Designing a nanobody against an ArnR1-like winged helix-turn-helix domain

The site on this target, an ArnR1-like winged helix-turn-helix domain-containing protein from Methanomicrobiales, posed a mixed chemical problem. Its helices presented aromatic rings and leucines, with lysines, an arginine and polar backbone close by. A binder had to cover the greasy surface without cutting those polar groups off from water or a bonding partner.

Target sequence: MSGRRTAFEIYWEILVFCRTPQSFTAIINRCDLNSKTGQEYLRFLVEKGYIVEVAEGDRIRYVATERAGEYTALFSSLYRKLFDAPPRFKL

Starting nanobody (VHH): QVQLVESGGGLVQPGGRLRLSCAASGFTSSILLMQWYRQSPGTERELVAAILVSVGITDYGDSVKGRFTISRDNAKTTVYLEMNSLKPEDTATYYCSALDESTQYWGRGTQVTVSS

Predicted complex (target, then binder):
Amino acid sequence: MSGRRTAFEIYWEILVFCRTPQSFTAIINRCDLNSKTGQEYLRFLVEKGYIVEVAEGDRIRYVATERAGEYTALFSSLYRKLFDAPPRFKL
Amino acid sequence: QVQLVESGGGLVQPGGRLRLSCAASGFTSSILLMQWYRQSPGTERELVAAILVSVGITDYGDSVKGRFTISRDNAKTTVYLEMNSLKPEDTATYYCSALDESTQYWGRGTQVTVSS
């Protein structure tokens, strides 16, 4: 039985996926988010300096910064303690 | 030596608001995660809200999302739970929990009662 993802897992999924530049649509599809929640998560990540917006012609791409590594390392360590397993995409 | 002390519980009317506080002291290593749980008699303990203390990322249980907000002070030793639009089903004992690098600690709880 699949469990509901925590926001911590969703942030981790976005940052891992965005290690290469990604469109908004690719992010919400990969992370199984609706547009409203995807915008909220990305706004927070940009504000924290974990993601930067990069212009690619007329389109915006999102790419994880070096600082995002601080979060993904922290989350992976915490996840192992809570679930005795490494994190993975749940969908 | 490790202490988690909850405060701010009480009796409120439906639609009301409360602010719970959890003060952490006596920790010898960094607190990684702080959480609020709640439990009503005859039910399982339920996660209400959580915060990754160093980075401020939060998560909420479905039944409280949009109504409750978890936050921390700048010293990262106190977390708060702002509870708005309270409903009778929010009646429970609310417990603070903290996870350091090795151990999960629990407070004694504070009672919240939402009743007309």

All complex structures here were predicted, and each effect on binding was inferred from a computed assessment of the interface, with nothing measured. Residues are numbered sequentially along each chain, not by an antibody scheme.

In the starting model, the nanobody's L33 in CDR1 and A50, L52, I57 and D59 in CDR2 surrounded target F8. Binder V55 lay against target Y71 and L74, L99 in CDR3 covered target L78 and L82, and framework D62 formed a salt bridge with target R4. Each mutant was made from, and compared with, the best design at that point, called the reference.

The D59L mutant, altered in CDR2, ranked far lower than the reference. The aspartate had rested against target T6, A7 and F8 and hydrogen-bonded to the backbone of A7. Leucine is similar in size but its side chain cannot make that bond, and the mutant had no reliable predicted placement. The swap probably removed a polar anchor.

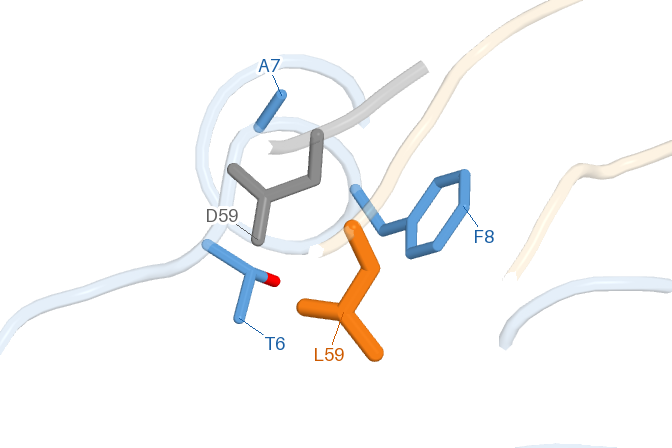
D59L beside target T6, A7 and F8, with the old side chain in gray, the new one in orange and target residues in blue. In every panel, a dashed line is a polar contact in that particular model; the text goes by what most predictions agree on, which may be fewer bonds.

Swapping in two CDR2 asparagines, I51N and L52N, had a negative predicted effect. I51 had only grazed target F8, whereas L52 had packed against target F8 and Y71. The new complex was uncertain. A polar amide would plausibly suit those rings less well than leucine, although the effects of the two swaps could not be separated.

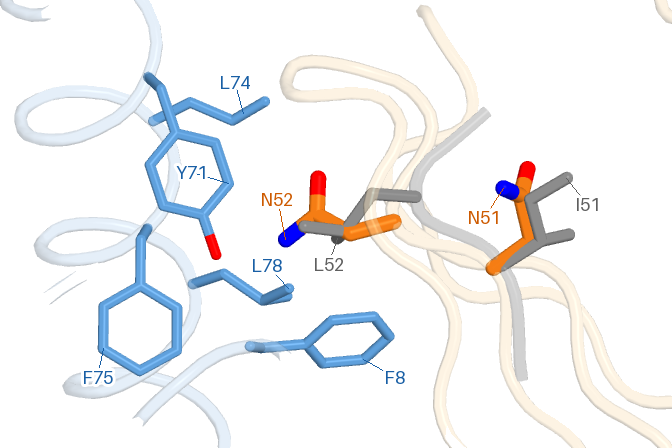
I51N and L52N, overlaid on the reference pose, with target F8, Y71, L74, F75 and L78.

L52F on its own was predicted to bind worse. Phenylalanine kept the position hydrophobic and might in principle have stacked with target F8 or Y71, but no dependable arrangement emerged. The space that held leucine may have been the wrong shape for a broad, rigid ring.

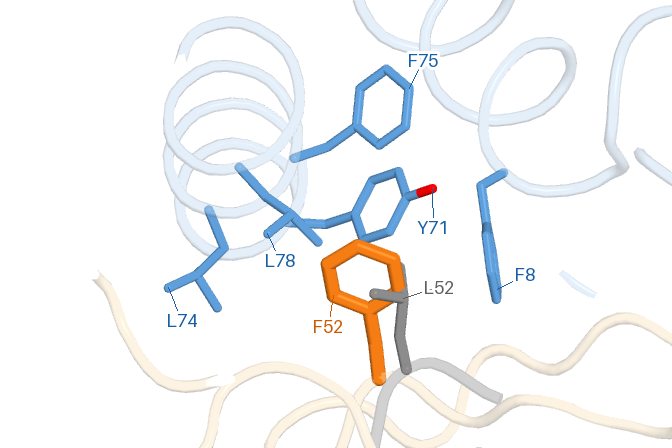
L52F among target F8, Y71, L74, F75 and L78.

In CDR1, the swap L32Y ranked far worse. The leucine had made only glancing contact with target L74, so little direct packing stood to be lost, yet the mutant could not be placed with confidence. The old contacts did not explain so large a drop.

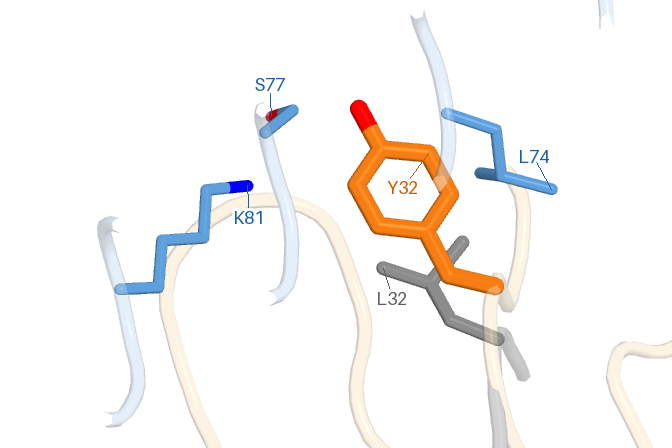
L32Y with target L74, S77 and K81.

L32F, the same ring without the hydroxyl, ranked lower than the reference. It too left the binding geometry unresolved. Both aromatic replacements were thus disfavored, which suggested that a ring fitted poorly near target L74 or disturbed CDR1, with the hydroxyl perhaps adding to the cost.

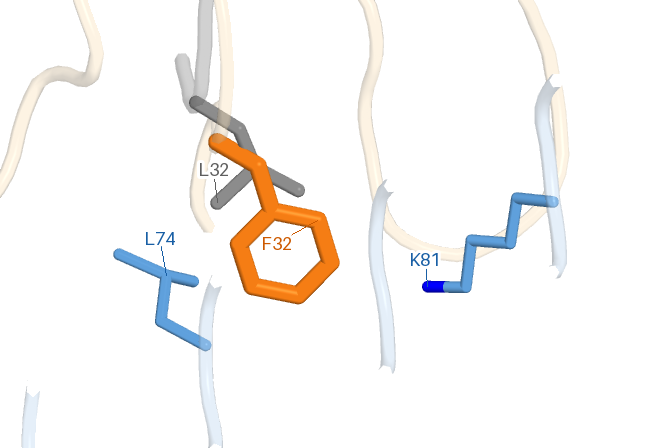
L32F near target L74 and K81.

For I57L in CDR2, the predicted effect was negative. The isoleucine had sat among target F8, Y11, F44 and Y71, and no trustworthy contacts could be assigned to its replacement. Leucine has the same atoms but branches one carbon farther from the backbone, so this aromatic cluster seemed sensitive to where the bulk lay.

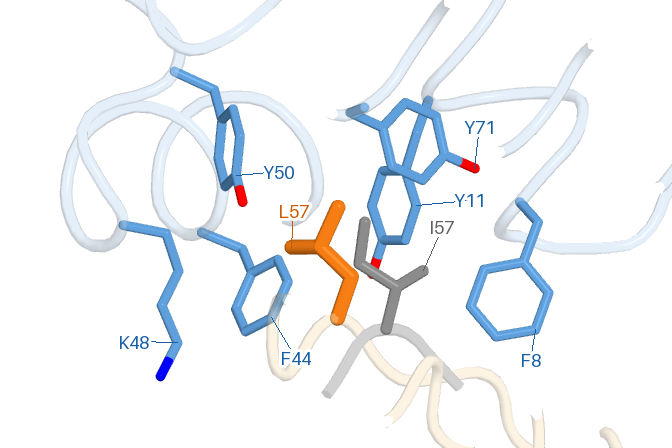
I57L with target F8, Y11, F44, K48, Y50 and Y71.

The CDR3 mutant E101Y was predicted to bind worse. The glutamate had just brushed target K81, without a salt bridge, and the tyrosine version gave no convincing complex. Losing a loose attraction to the lysine was one possible cause, but such a faint contact was thin evidence.

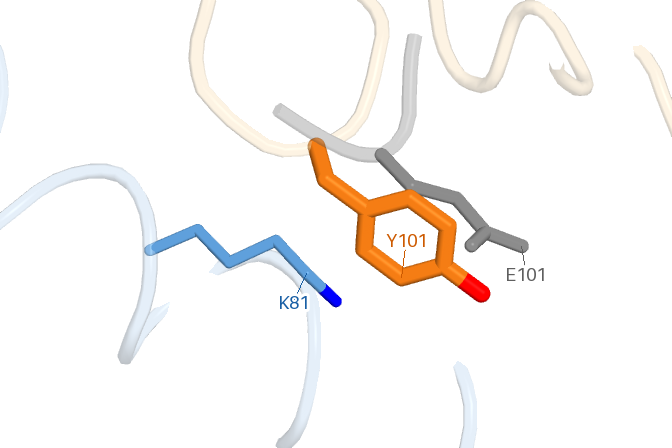
E101Y next to target K81.

L52Y in CDR2 ranked far lower. The leucine's packing on target F8 and Y71 again gave way to an uncertain model. Tyrosine fared worse than phenylalanine had, as might be expected if it combined an awkward ring with a hydroxyl that was costly to bury.

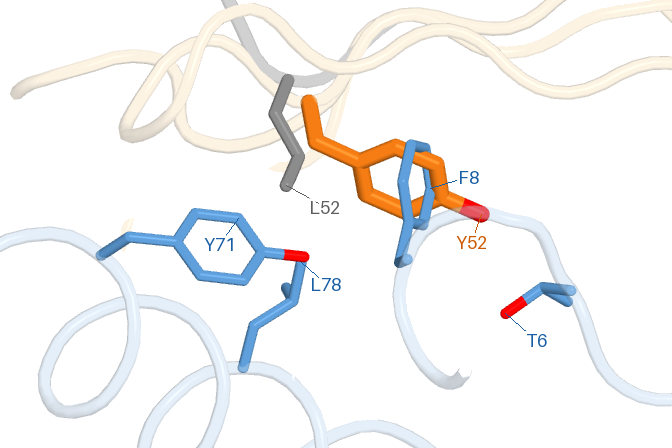
L52Y, superimposed on the reference pose, with target T6, F8, Y71 and L78.

Combining L32Y in CDR1 with G56F in CDR2 had a strongly negative predicted effect. G56 had made no consistent contact with the target, L32 had scarcely reached target L74, and the double mutant found no clear placement. Since L32Y alone had already caused a large drop, this said little about G56F except that it provided no rescue.

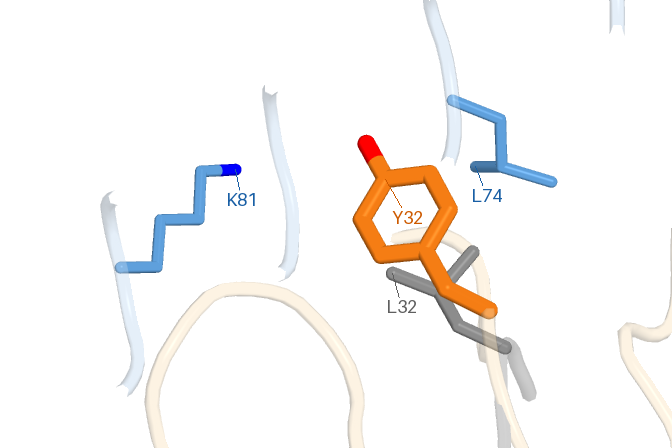
The L32Y swap of the double mutant, with target L74 and K81.

The CDR2 swap L52I ranked higher, and this mutant became the reference. Isoleucine kept the contacts with target F8 and Y71 and added target L74 and L78, while binder L33 lost its packing on L78. Branching next to the backbone apparently let one compact, nonpolar side chain meet both the rings and the leucines of the target. No extra size was needed for the gain.

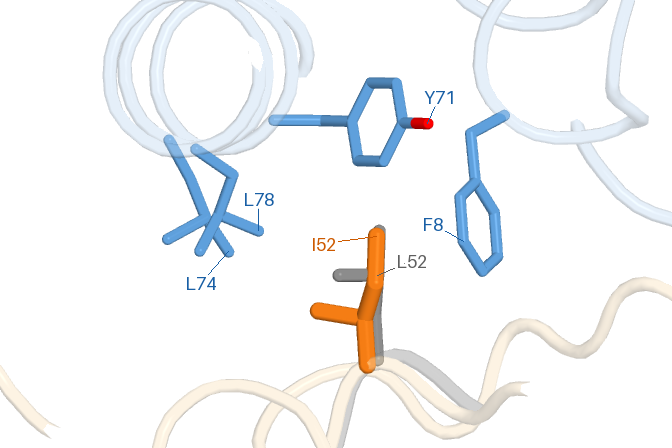
L52I among target F8, Y71, L74 and L78.

With I52 carried forward, the CDR3 pair L99E and Q104I was predicted to bind far worse. In the reference, L99 had lain against target K81 and L82, while Q104 had only skimmed target L82. The mutant's position was poorly defined. Although glutamate might have paired with the lysine, it also put a charge where leucine had covered nonpolar surface. That seemed the likelier cause, but Q104I could have contributed.

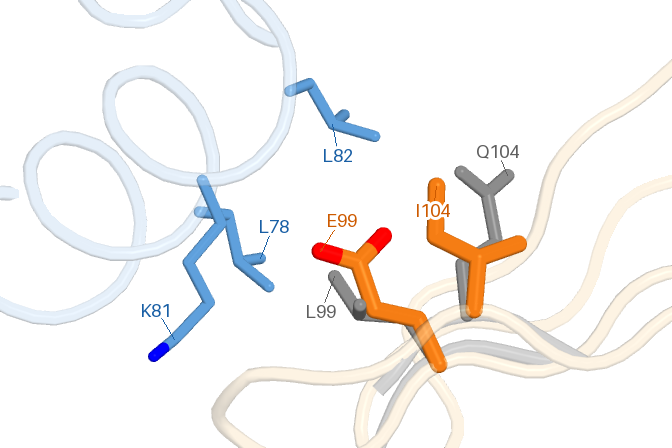
L99E and Q104I, overlaid on the reference pose, with target L78, K81 and L82.

I51M together with D59P, both in CDR2, ranked far worse. I51 had been marginal to target F8, but D59 had supplied the hydrogen bond to the target A7 backbone, and no credible complex was obtained after the swaps. Proline cannot replace that bond and also restricts the binder's own backbone. The result agreed with D59L, though the methionine's share was unknown.

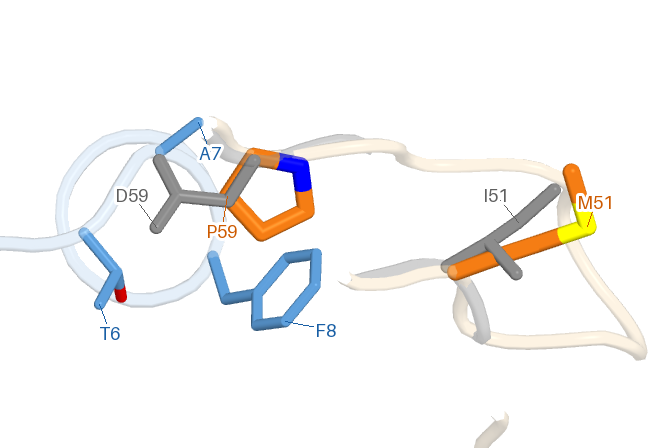
D59P and I51M, placed on the reference pose, with target T6, A7 and F8.

The CDR2 mutant carrying A50G and T58F ranked far higher, and both swaps passed into the reference. A50 had packed on target F8, whereas glycine hardly touched it. At position 58, phenylalanine made the same slight contact with target A7 and F8 as threonine had. The contacts therefore did not explain the gain. Removing a methyl group may have eased the fit around target F8, or the new ring may have steadied the nanobody itself, but neither swap was tested alone.

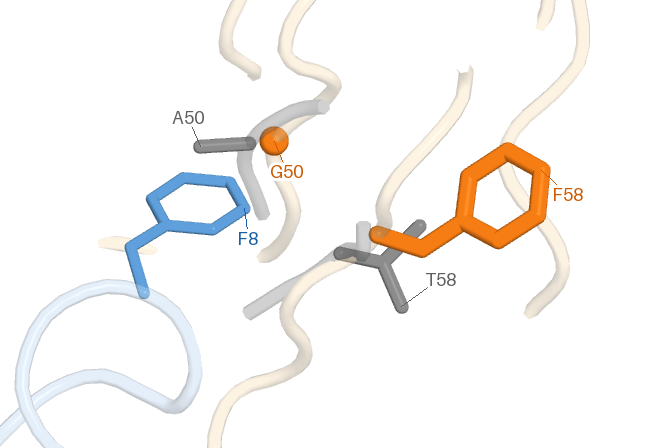
T58F and A50G with target F8.

Introducing S54D in CDR2 and S102D in CDR3 had a large negative predicted effect. Both serines had been peripheral, S54 by target L74 and S102 by target K81, and the mutant could not be positioned reliably. A carboxylate beside a leucine might have been unfavorable, or either loop might have changed shape. Any attraction to the lysine was evidently too little to compensate.

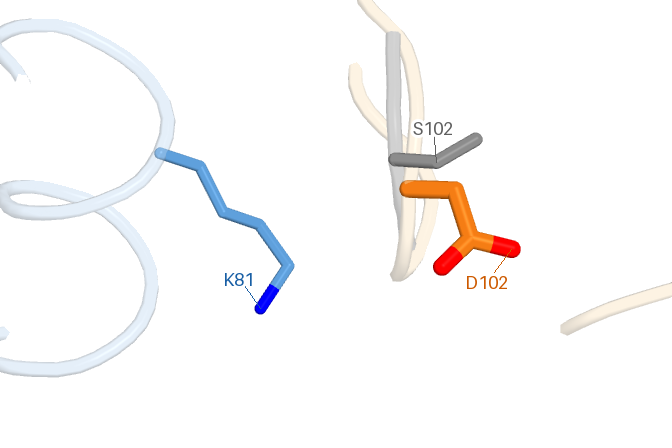
The S102D swap of the double mutant, beside target K81.

G56W in CDR2 ranked far lower. The glycine had lightly touched target K48, while the tryptophan just grazed target F44, and binder V55 gained a backbone hydrogen bond to target Y50. The large ring thus found almost nothing to pack against, and the added bond did not make a better design. Glycine may have allowed a loop conformation that was strained with a side chain attached.

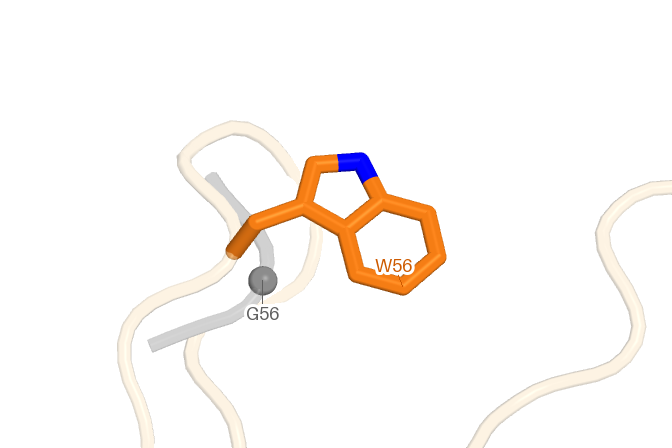
G56W, with no target residue near enough to be drawn.

The I52M mutant was predicted to bind far worse. Isoleucine had linked target F8, Y71, L74 and L78, and with methionine the model lost its well-defined fit. Methionine is also nonpolar, but longer, unbranched and more flexible. Taken with the other swaps here, this pointed to a need for a particular compact shape as well as hydrophobicity.

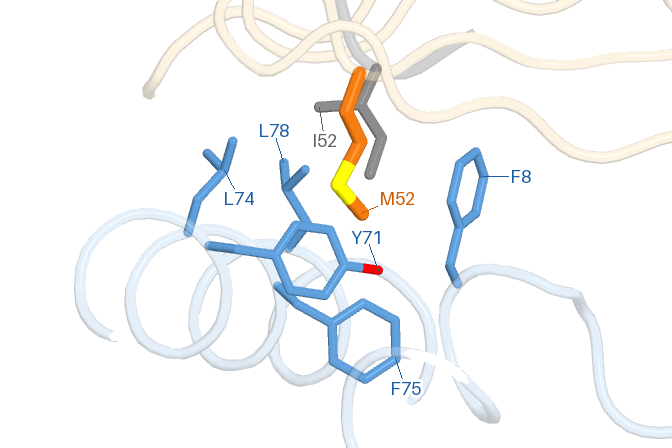
I52M among target F8, Y71, L74, F75 and L78.

I57A in CDR2 ranked far better and was kept in the reference. The isoleucine had contacted target F8, Y11, F44, Y50 and Y71, of which alanine retained only F8 and F44. Meanwhile, binder V55 gained packing on target Y50 and a backbone hydrogen bond to target K48. The smaller side chain probably relieved crowding and let the loop settle against the target. That reading also fitted I57L, which had moved the bulk around without reducing it.

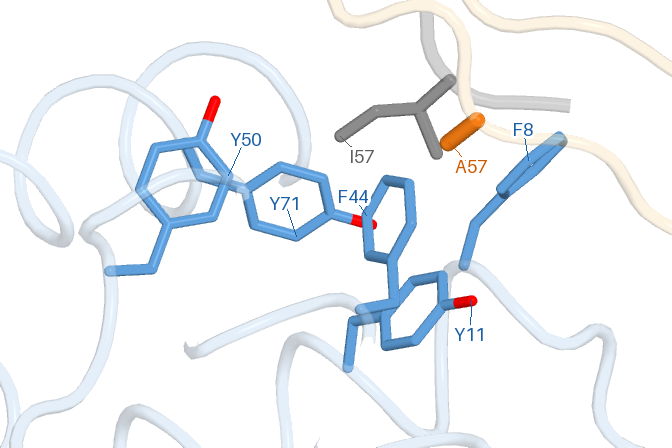
I57A with target F8, Y11, F44, Y50 and Y71.

For D59Y in CDR2 paired with E101Q in CDR3, the predicted effect was strongly negative. D59 had still been bonded to the target A7 backbone, and E101 had remained at the fringe of target K81. The mutant lacked both negative charges and yielded no reliable complex. Loss of the aspartate was the stronger suspect, given the earlier swaps there, but E101Q was never isolated.

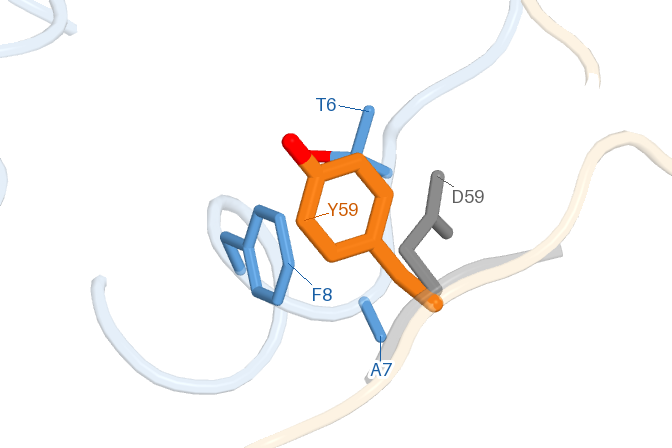
The D59Y swap of the double mutant, overlaid on the reference pose, with target T6, A7 and F8.

The best design overall carried A50G, L52I, I57A and T58F, all in CDR2. It ranked far higher than the starting nanobody, and its interface was predicted with confidence.

Final sequence: QVQLVESGGGLVQPGGRLRLSCAASGFTSSILLMQWYRQSPGTERELVAGIIVSVGAFDYGDSVKGRFTISRDNAKTTVYLEMNSLKPEDTATYYCSALDESTQYWGRGTQVTVSS

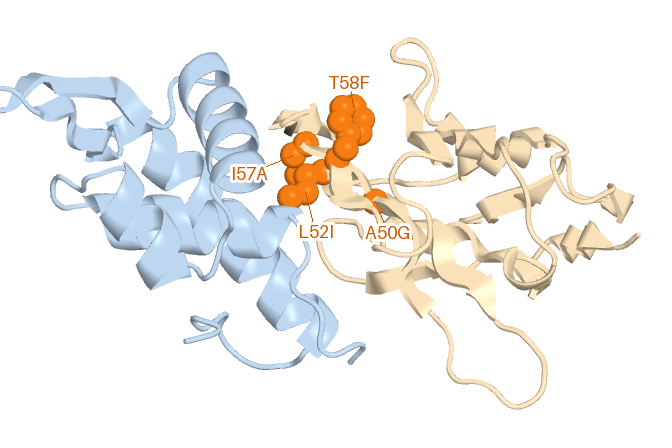
The whole final complex, with the target in pale blue, the binder in pale orange and the side chains that differ from the start as orange spheres.

The predictions favored a binder that met this target's aromatic surface with compact, nonpolar side chains. Binder L33, I52 and A57 gathered around target F8, with isoleucine preferred at 52, where it also reached target Y71 and L78, and a small residue preferred at 57. Binder V55 covered target F44, Y50 and Y71 and made a backbone hydrogen bond to target K48. Binder leucines 32 and 99 shared target L78, with L99 extending to target K81 and L82. The polar anchors were binder D59, bonded to the target A7 backbone, and binder D62, paired with target R4 but never varied. Binder G50 and F58 were supported only as a pair.

In the binder, the predictions argued against aromatic rings at 32, 52, 56 and 101, methionine at 52, leucine at 57 and giving up the aspartate at 59. Less certainly, since the evidence came from double mutants, they also disfavored asparagine at 52 and new acidic residues at 54, 99 and 102. Overall, they favored keeping the polar anchors and giving CDR2 room to fit closely, using small or branched aliphatic side chains where it faced the target's rings.